# Recognition of Peptidase M15 by a minibinder

The target is a bacterial Peptidase M15.

Target sequence: MGDLSKDFSRNEFSCKCGCGLDDVNPALITVLQDLRDWFRQPVTINSGCRCYDHNEAVQKKANPNYIANSSKSQHMLCAAADIVVKGISAGEVSRHLDIQYPNQCGIGSYNSFTHIDVRQRKARW

Starting binder: MEETLRQMADSMDNPDAREAMRRMLARYENDPDSGMSYEDVLDQLVDFLDVMDRLERRARESD

Predicted complex (target, then binder):
Amino acid sequence: MGDLSKDFSRNEFSCKCGCGLDDVNPALITVLQDLRDWFRQPVTINSGCRCYDHNEAVQKKANPNYIANSSKSQHMLCAAADIVVKGISAGEVSRHLDIQYPNQCGIGSYNSFTHIDVRQRKARW
Amino acid sequence: MEETLRQMADSMDNPDAREAMRRMLARYENDPDSGMSYEDVLDQLVDFLDVMDRLERRARESD
Repeated sequence: MGDLSKDFSRNEFSCKCGCGLDDVNPALITVLQDLRDWFRQPVTINSGCRCYDHNEAVQKKANPNYIANSSKSQHMLCAAADIVVKGISAGEVSRHLDIQYPNQCGIGSYNSFTHIDVRQRKARW
Repeated sequence: MEETLRQMADSMDNPDAREAMRRMLARYENDPDSGMSYEDVLDQLVDFLDVMDRLERRARESD
């Protein structure tokens, strides 16, 4: 039993810079726990919360023309997670999420992981 | 702005990363139902690169 839900704990989502940001949006936990219950497989959180300073650093590293304060990343709101579901392809995970949340959430599918965020508008990539 | 995304894609050494960026950009440009803004594309590209960097570090640590 985790401290956020049956299968999820706050420390799985803490900012990778080490600042301690872990103020996870409860709607994200609801989505992830429903996903866990559906697939009945462990879910690994590769990235959760990302504080302002850490997000600015990653943005500038990837884009030398980055304009400070221009990012709207859902990770800064603690509303996003980059996940892997054991034994389930990233495409199957994203397809399930798209079916469940057809008019909301940001959902991205890559070869090795899935991005999910709980934004109130649809975004797909 | 799209020139920035193409420049970032062209500078990548990892062919899987390049393909993911090209698919993301193509969807942004060609799928009006995707719901993506340019800022969304930038944020998701950076998110993808950050995750891939961590996965590569974990793979090297297993050597």

All structures and binding effects described here are predicted by computation, and none has been measured.

## The Val58 helix and the Tyr110 loop

The first trial pairs Ala20Asp in the binder's second helix with Val46Ala in its third, and the modelled interaction gets much stronger. Ala20 only grazes the target's Tyr110, whereas Asp20 rests against it and hydrogen-bonds to the side chain and backbone of neighbouring Asn111. Ala46 keeps valine's contacts with target Val58 and Gln59 but gives up Ala62, which binder Leu49 now meets. New hydrogen bonds and reduced crowding may both contribute. This design becomes the current lead.

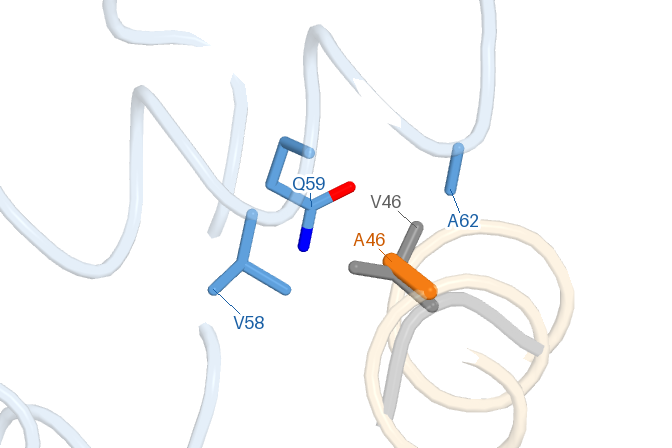
Val46Ala beside target Val58, Gln59 and Ala62, with the old side chain gray, the new one orange and target residues blue. Here and below, any dashes link polar atoms that lie close in one sampled model; a bond that most other predictions lack is treated as absent in the text.

Gln44Thr and the reversal Ala46Val, both in the third helix, give a design far inferior by the score. Threonine trades glutamine's contacts with target His115 and Trp125 for a hydrogen bond to Tyr110, while valine additionally touches target Arg50. Both side chains branch close to the backbone, which may suit this helix face poorly. Neither is kept.

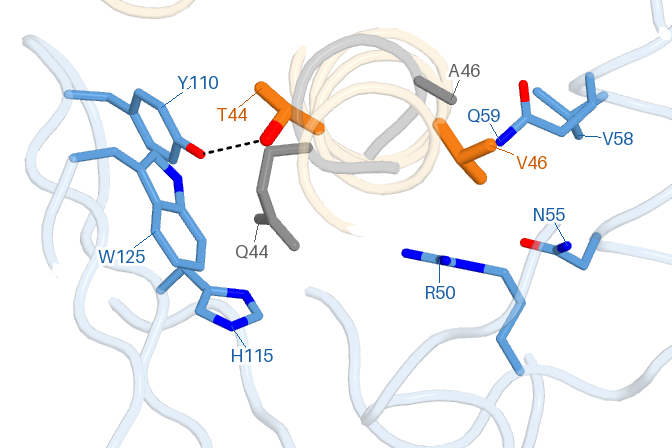
Ala46Val and Gln44Thr among target Arg50, Val58, Gln59, Tyr110, His115 and Trp125.

With Met24Phe in the second helix and Gln44Leu, the modelled interaction becomes much weaker than in the current lead. Phenylalanine spreads beyond target Trp125 to Ser109 and Tyr110. Leucine still lies against Trp125 but cannot make glutamine's hydrogen bond to target His115. Added nonpolar surface may be a poor exchange for that polar contact, though the bulky ring could also be responsible.

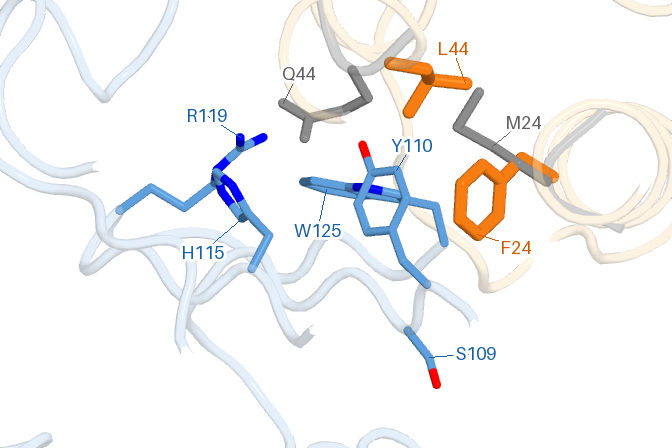
Gln44Leu and Met24Phe with target Ser109, Tyr110, His115 and Trp125.

## Around Phe113 and Asn63

The third-helix pair Asp40His and Val51Gln is also far inferior by the score. Histidine gives up the salt bridge from Asp40 to target Arg119 and scarcely reaches that residue. Gln51 touches target Asp82 and Phe113, as valine does, but its amide gains no hydrogen bond to the target. Lost charge pairing and an unsatisfied polar group are both plausible costs.

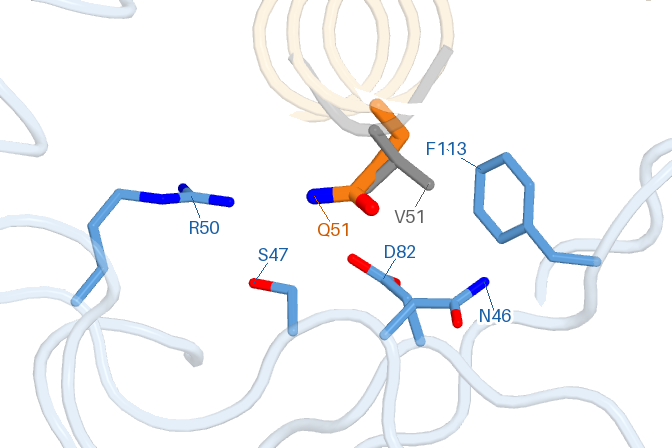
Val51Gln near target Asn46, Asp82 and Phe113.

Met8Ile in the first helix, together with Leu49Met in the third, makes the modelled interaction stronger. Their target partners stay the same: Asn63 for position 8 and Ala62 for position 49. Elsewhere, binder Asp16 settles against target Asn111, and binder Gln44 against target His115. The gain may reflect a subtly better fit, and both mutations enter the current lead.

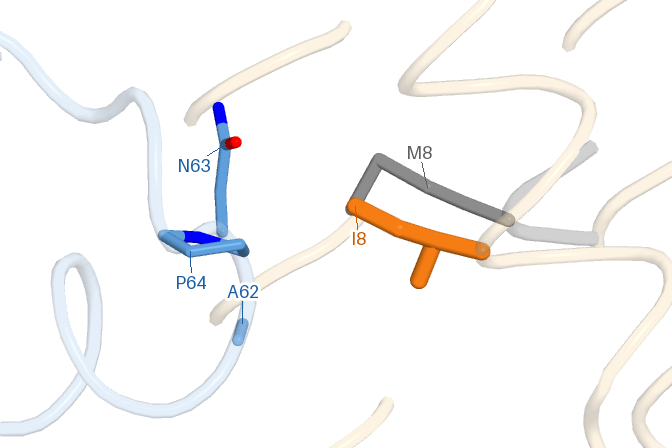
Met8Ile next to target Ala62, Asn63 and Pro64.

Combining Met36Ile, in the loop before the third helix, with Val51Tyr weakens the modelled interaction greatly. Ile36 touches target Arg124 as well as Trp125. Tyr51 stays on target Phe113 but leaves Asp82 and hydrogen-bonds to Asn46. Meanwhile binder Asp43 loses its bond to the backbone of target Lys72, and binder Asp47 its packing against target His75, suggesting that the larger ring may shift the helix.

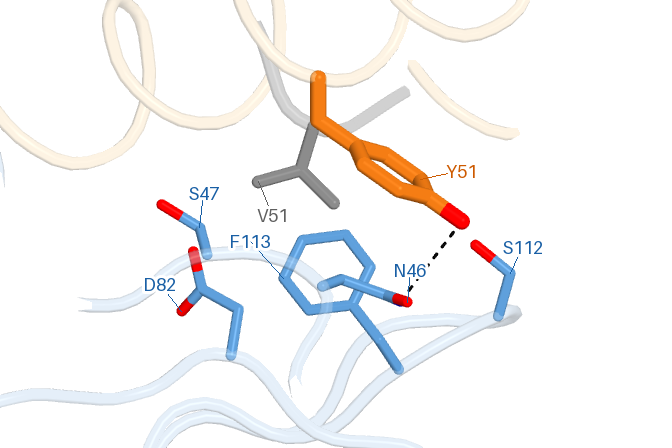
Val51Tyr among target Asn46, Asp82, Ser112 and Phe113.

## The Arg50 site and the Trp125 strand

Ala46Ile and Asp47Thr, neighbours in the third helix, prove far inferior to the current lead by the score. Isoleucine adds contacts with target Arg50 and Asn55. Threonine removes a negative charge near target Asp82 and hydrogen-bonds to both Asp82 and Arg50, but it sacrifices the salt bridge to Arg50 and the bond to target His75. Aspartate's partnerships may be worth more than the repulsion costs, although the added bulk at 46 clouds that inference.

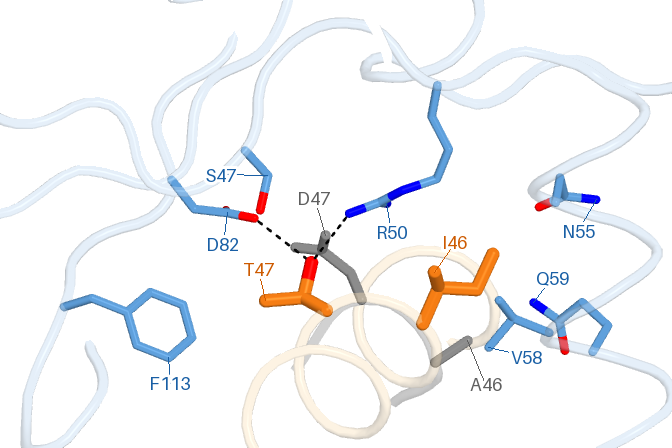
Asp47Thr and Ala46Ile facing target Arg50, Asn55, Val58, Gln59, Asp82 and Phe113.

Met24Leu and Arg27Lys, both in the second helix, yield a design that is superior by the score. Both positions remain against target Trp125, while lysine drops arginine's contact with target Arg124. Binder Gln44 also gains a hydrogen bond to Trp125. A better fit around the indole ring, or less contact between positive charges, could explain the improvement. The current lead takes on both mutations.

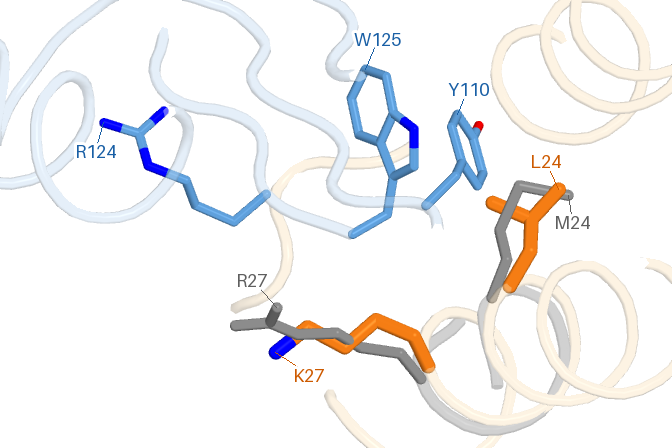
Arg27Lys and Met24Leu beside target Tyr110, Arg124 and Trp125.

When Ala46Ile is paired with Phe48Tyr in the same helix, the modelled interaction gets much weaker. Isoleucine extends to target Ala62, and tyrosine keeps phenylalanine's contacts with target Tyr110 and Phe113. Farther away, binder Asp16 loses hold of target Asn111, and binder Arg54 comes near the like charge of target Lys16. The extra bulk may alter how the whole binder sits.

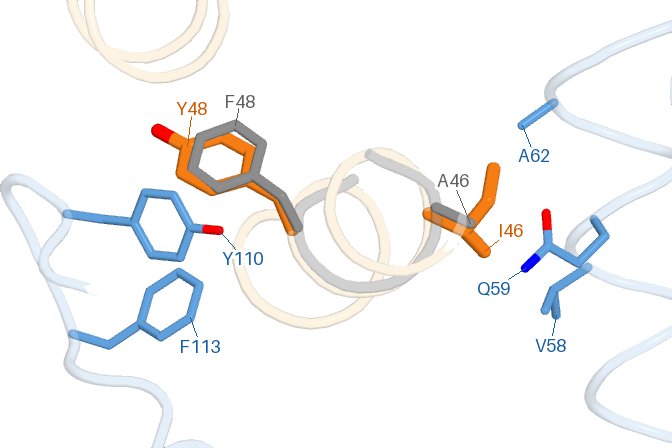
Ala46Ile and Phe48Tyr with target Val58, Gln59, Ala62, Tyr110 and Phe113.

## The loops bearing Ser71, Asn111 and Asn63

Ser34Thr in the binder's loop and Asp43Glu in its third helix leave the design far inferior by the score. Position 34 keeps its backbone hydrogen bond to target Arg124. Glutamate preserves the bonds to target Ser71, Lys72 and Ser73 but loses the one to Gln59, and binder Gln44 loses its bond to target Tyr110. The shorter acid may fit this site better, even though the charge is identical.

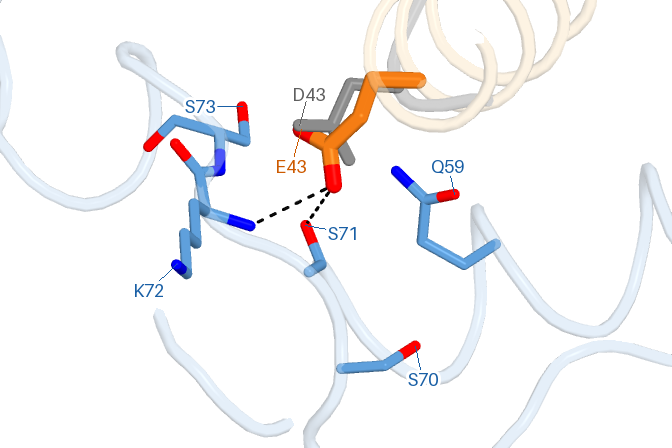
Asp43Glu at target Gln59, Ser71, Lys72 and Ser73.

Replacing two second-helix acids, through Asp16Leu and Asp20Ile, weakens the modelled interaction. In the current lead both positions hydrogen-bond with target Asn111, and Asp20 also lies against target Tyr110. Neither replacement keeps a lasting contact with the target, which suggests that this loop favors polar partners over hydrocarbon.

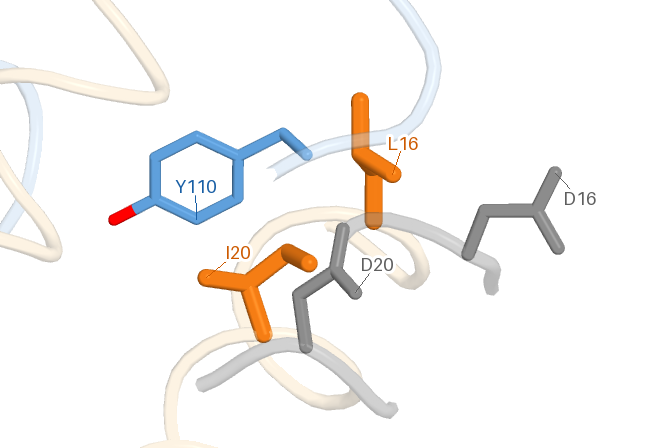
Asp20Ile and Asp16Leu near target Tyr110, with the old binder superimposed on the new pose.

Ile8Tyr in the first helix and Arg23Lys in the second make the modelled interaction much weaker. Tyrosine loses isoleucine's contact with target Asn63 and only brushes Ala62. Arg23 has just a glancing contact with target Ser109, and lysine has no persistent one. These small changes do not readily explain so large a decline.

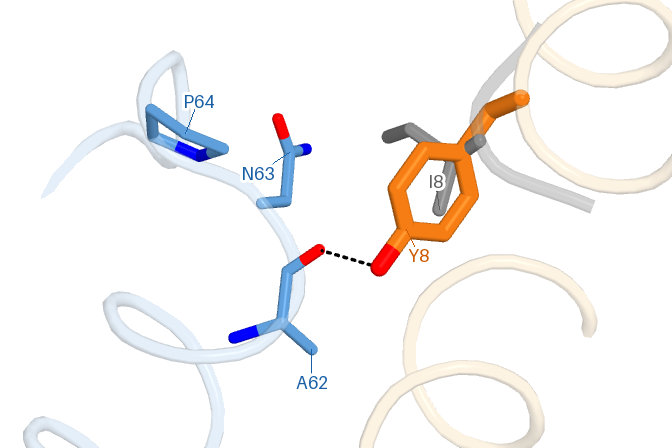
Ile8Tyr alongside target Ala62, Asn63 and Pro64.

## The Asn46 and Arg119 flanks

By the score, Met21Phe in the second helix with Arg54Ile in the third is far inferior to the current lead. Phenylalanine fails to keep methionine's contact with target Tyr110. Isoleucine still touches target Lys16, but its side chain cannot donate arginine's hydrogen bond to the backbone of target Asn46. Each mutation removes a contact, so either could be costly.

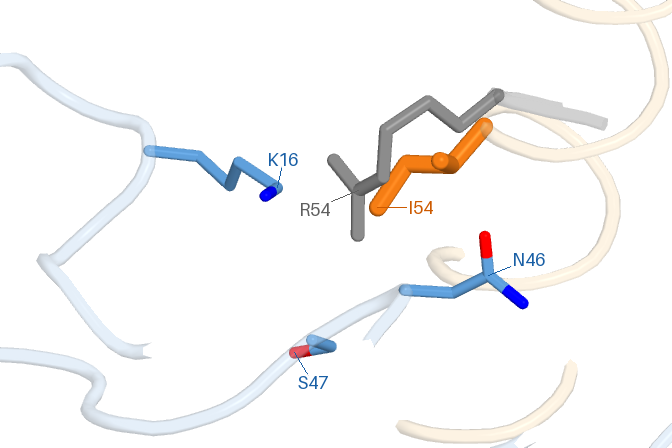
Arg54Ile near target Lys16, Asn46 and Ser47.

The trial of Lys27Gln with Asp40Gly gives a much weaker modelled interaction. Glutamine stays against target Trp125, but glycine abolishes the salt bridge to target Arg119, and binder Gln44 loses its hydrogen bonds to target Tyr110 and Trp125. Together with the Asp40His trial, this points to a role for the acid at 40. Glycine may also loosen the third helix.

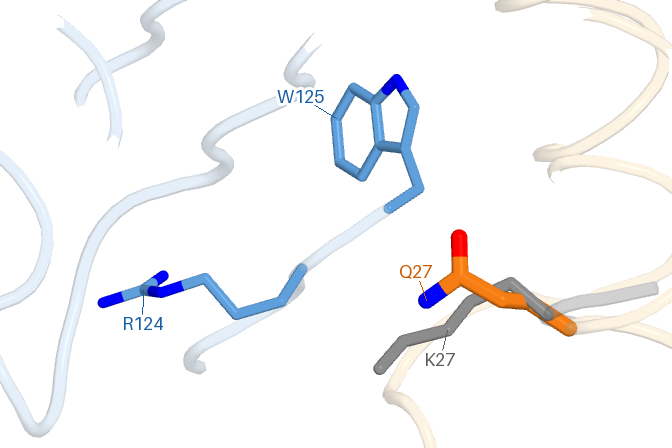
Lys27Gln beside target Arg124 and Trp125.

Met21Tyr and Leu55Ile, the latter late in the third helix, come out far inferior by the score. Isoleucine packs against target Asn46, Ser112 and Phe113, which leucine only skims. Tyr21, like Phe21 before it, loses contact with target Tyr110. The shared loss suggests that flexible methionine fits here in a way these rigid rings cannot.

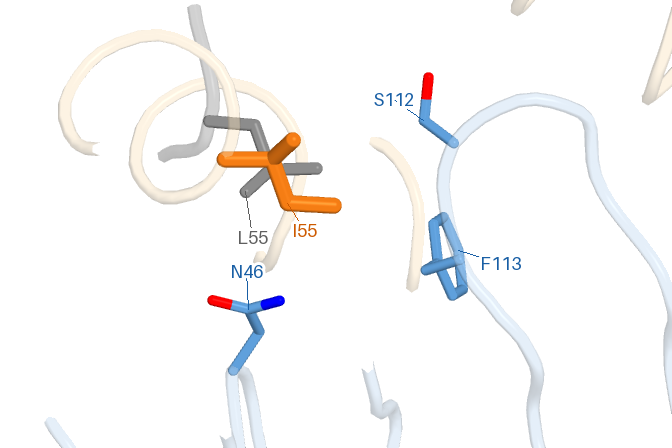
Leu55Ile with target Asn46, Ser112 and Phe113.

## The surface from His54 to Tyr66

With Leu5Phe in the first helix and Asp50Glu in the third, the modelled interaction gets weaker. Phenylalanine loses leucine's faint contact with target Asn63. Glutamate stays on target Val58 and adds both a salt bridge to Arg50 and a hydrogen bond to His54. The contacts look favorable and do not account for the outcome.

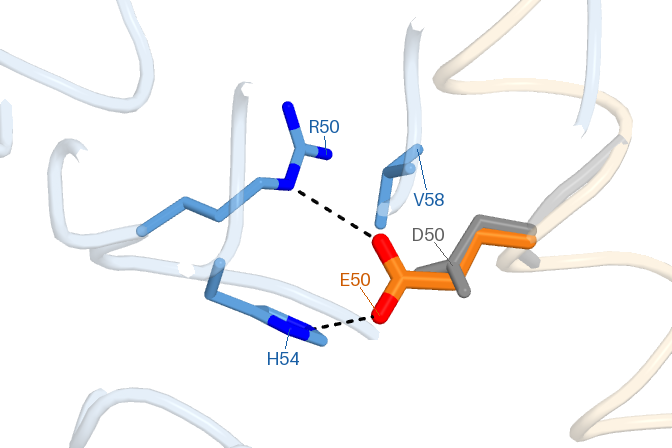
Asp50Glu facing target Arg50, His54 and Val58.

Leu42Glu and Leu45Lys put two charges into the third helix, and the design is far inferior by the score. Neither position has a firm target contact before or after. Yet binder Gln44, which lies between them, loses its hydrogen bonds to target Tyr110 and Trp125 and its packing against His115. The leucines may support the interface indirectly, by holding the binder's helices together.

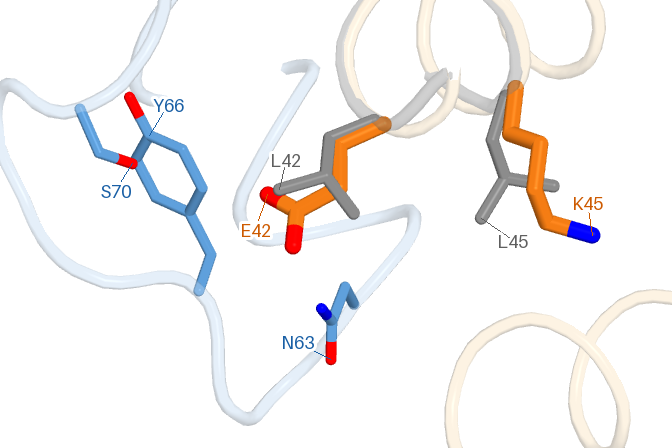
Leu42Glu and Leu45Lys with target Asn63, Tyr66 and Ser70.

Glu19Gly in the second helix, combined with Ala46Asn, leaves the modelled interaction much weaker. Glycine removes only a marginal contact with target Asn111. The binder's new asparagine reaches target Ala62 and hydrogen-bonds to Gln59, but binder Asp43 loses its bond to the backbone of target Lys72. Crowding at 46 and glycine's low helix propensity are both possible causes, and the current lead stands.

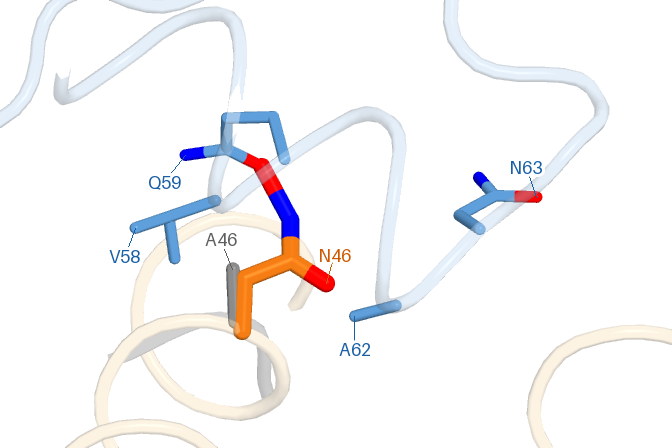
Ala46Asn beside target Val58, Gln59, Ala62 and Asn63.

## The interface as a whole

The best design carries Met8Ile, Ala20Asp, Met24Leu, Arg27Lys, Val46Ala and Leu49Met, and is far superior to the starting binder by the score.

Final binder: MEETLRQIADSMDNPDAREDMRRLLAKYENDPDSGMSYEDVLDQLADFMDVMDRLERRARESD

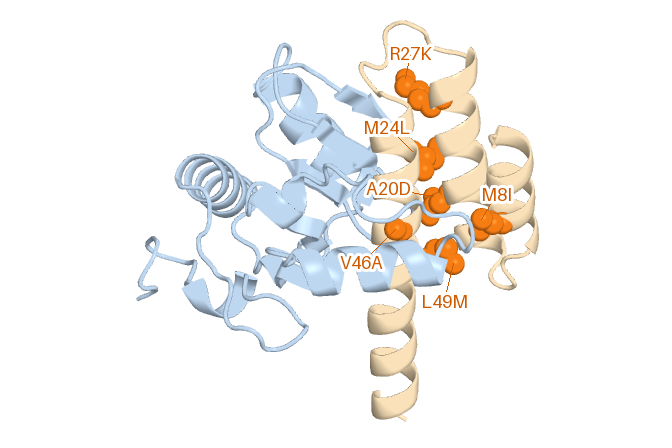
The final complex, with the target pale blue, the binder pale orange and side chains that differ from the start as orange spheres.

Because mutations come in pairs, preferences at single positions are inferences. The predictions favor a third helix with well-placed polar groups: Asp40 for target Arg119, Asp43 for target Gln59 and the Ser71 loop, Gln44 for target Tyr110, His115 and Trp125, Asp47 for target Arg50 and His75, and Arg54 for the backbone of target Asn46. Among these, they favor a small alanine at 46, facing target Val58 and Gln59, and nonpolar Phe48 and Val51 against target Phe113.

Around that centre, the favored binder offers Asp16 and Asp20 to target Asn111, Met21 to target Tyr110, and Leu24 and Lys27 to target Trp125. Its Ile8 and Met49 supply nonpolar contacts to target Asn63 and Ala62.

The predictions argue against enlarging binder position 46, placing aromatic rings at 8, 21, 24 or 51, removing the interface acids, or charging the leucines at 42 and 45. They favor side chains that fit without disturbing the existing polar network, since many designs that gain a local contact are still predicted to bind more weakly.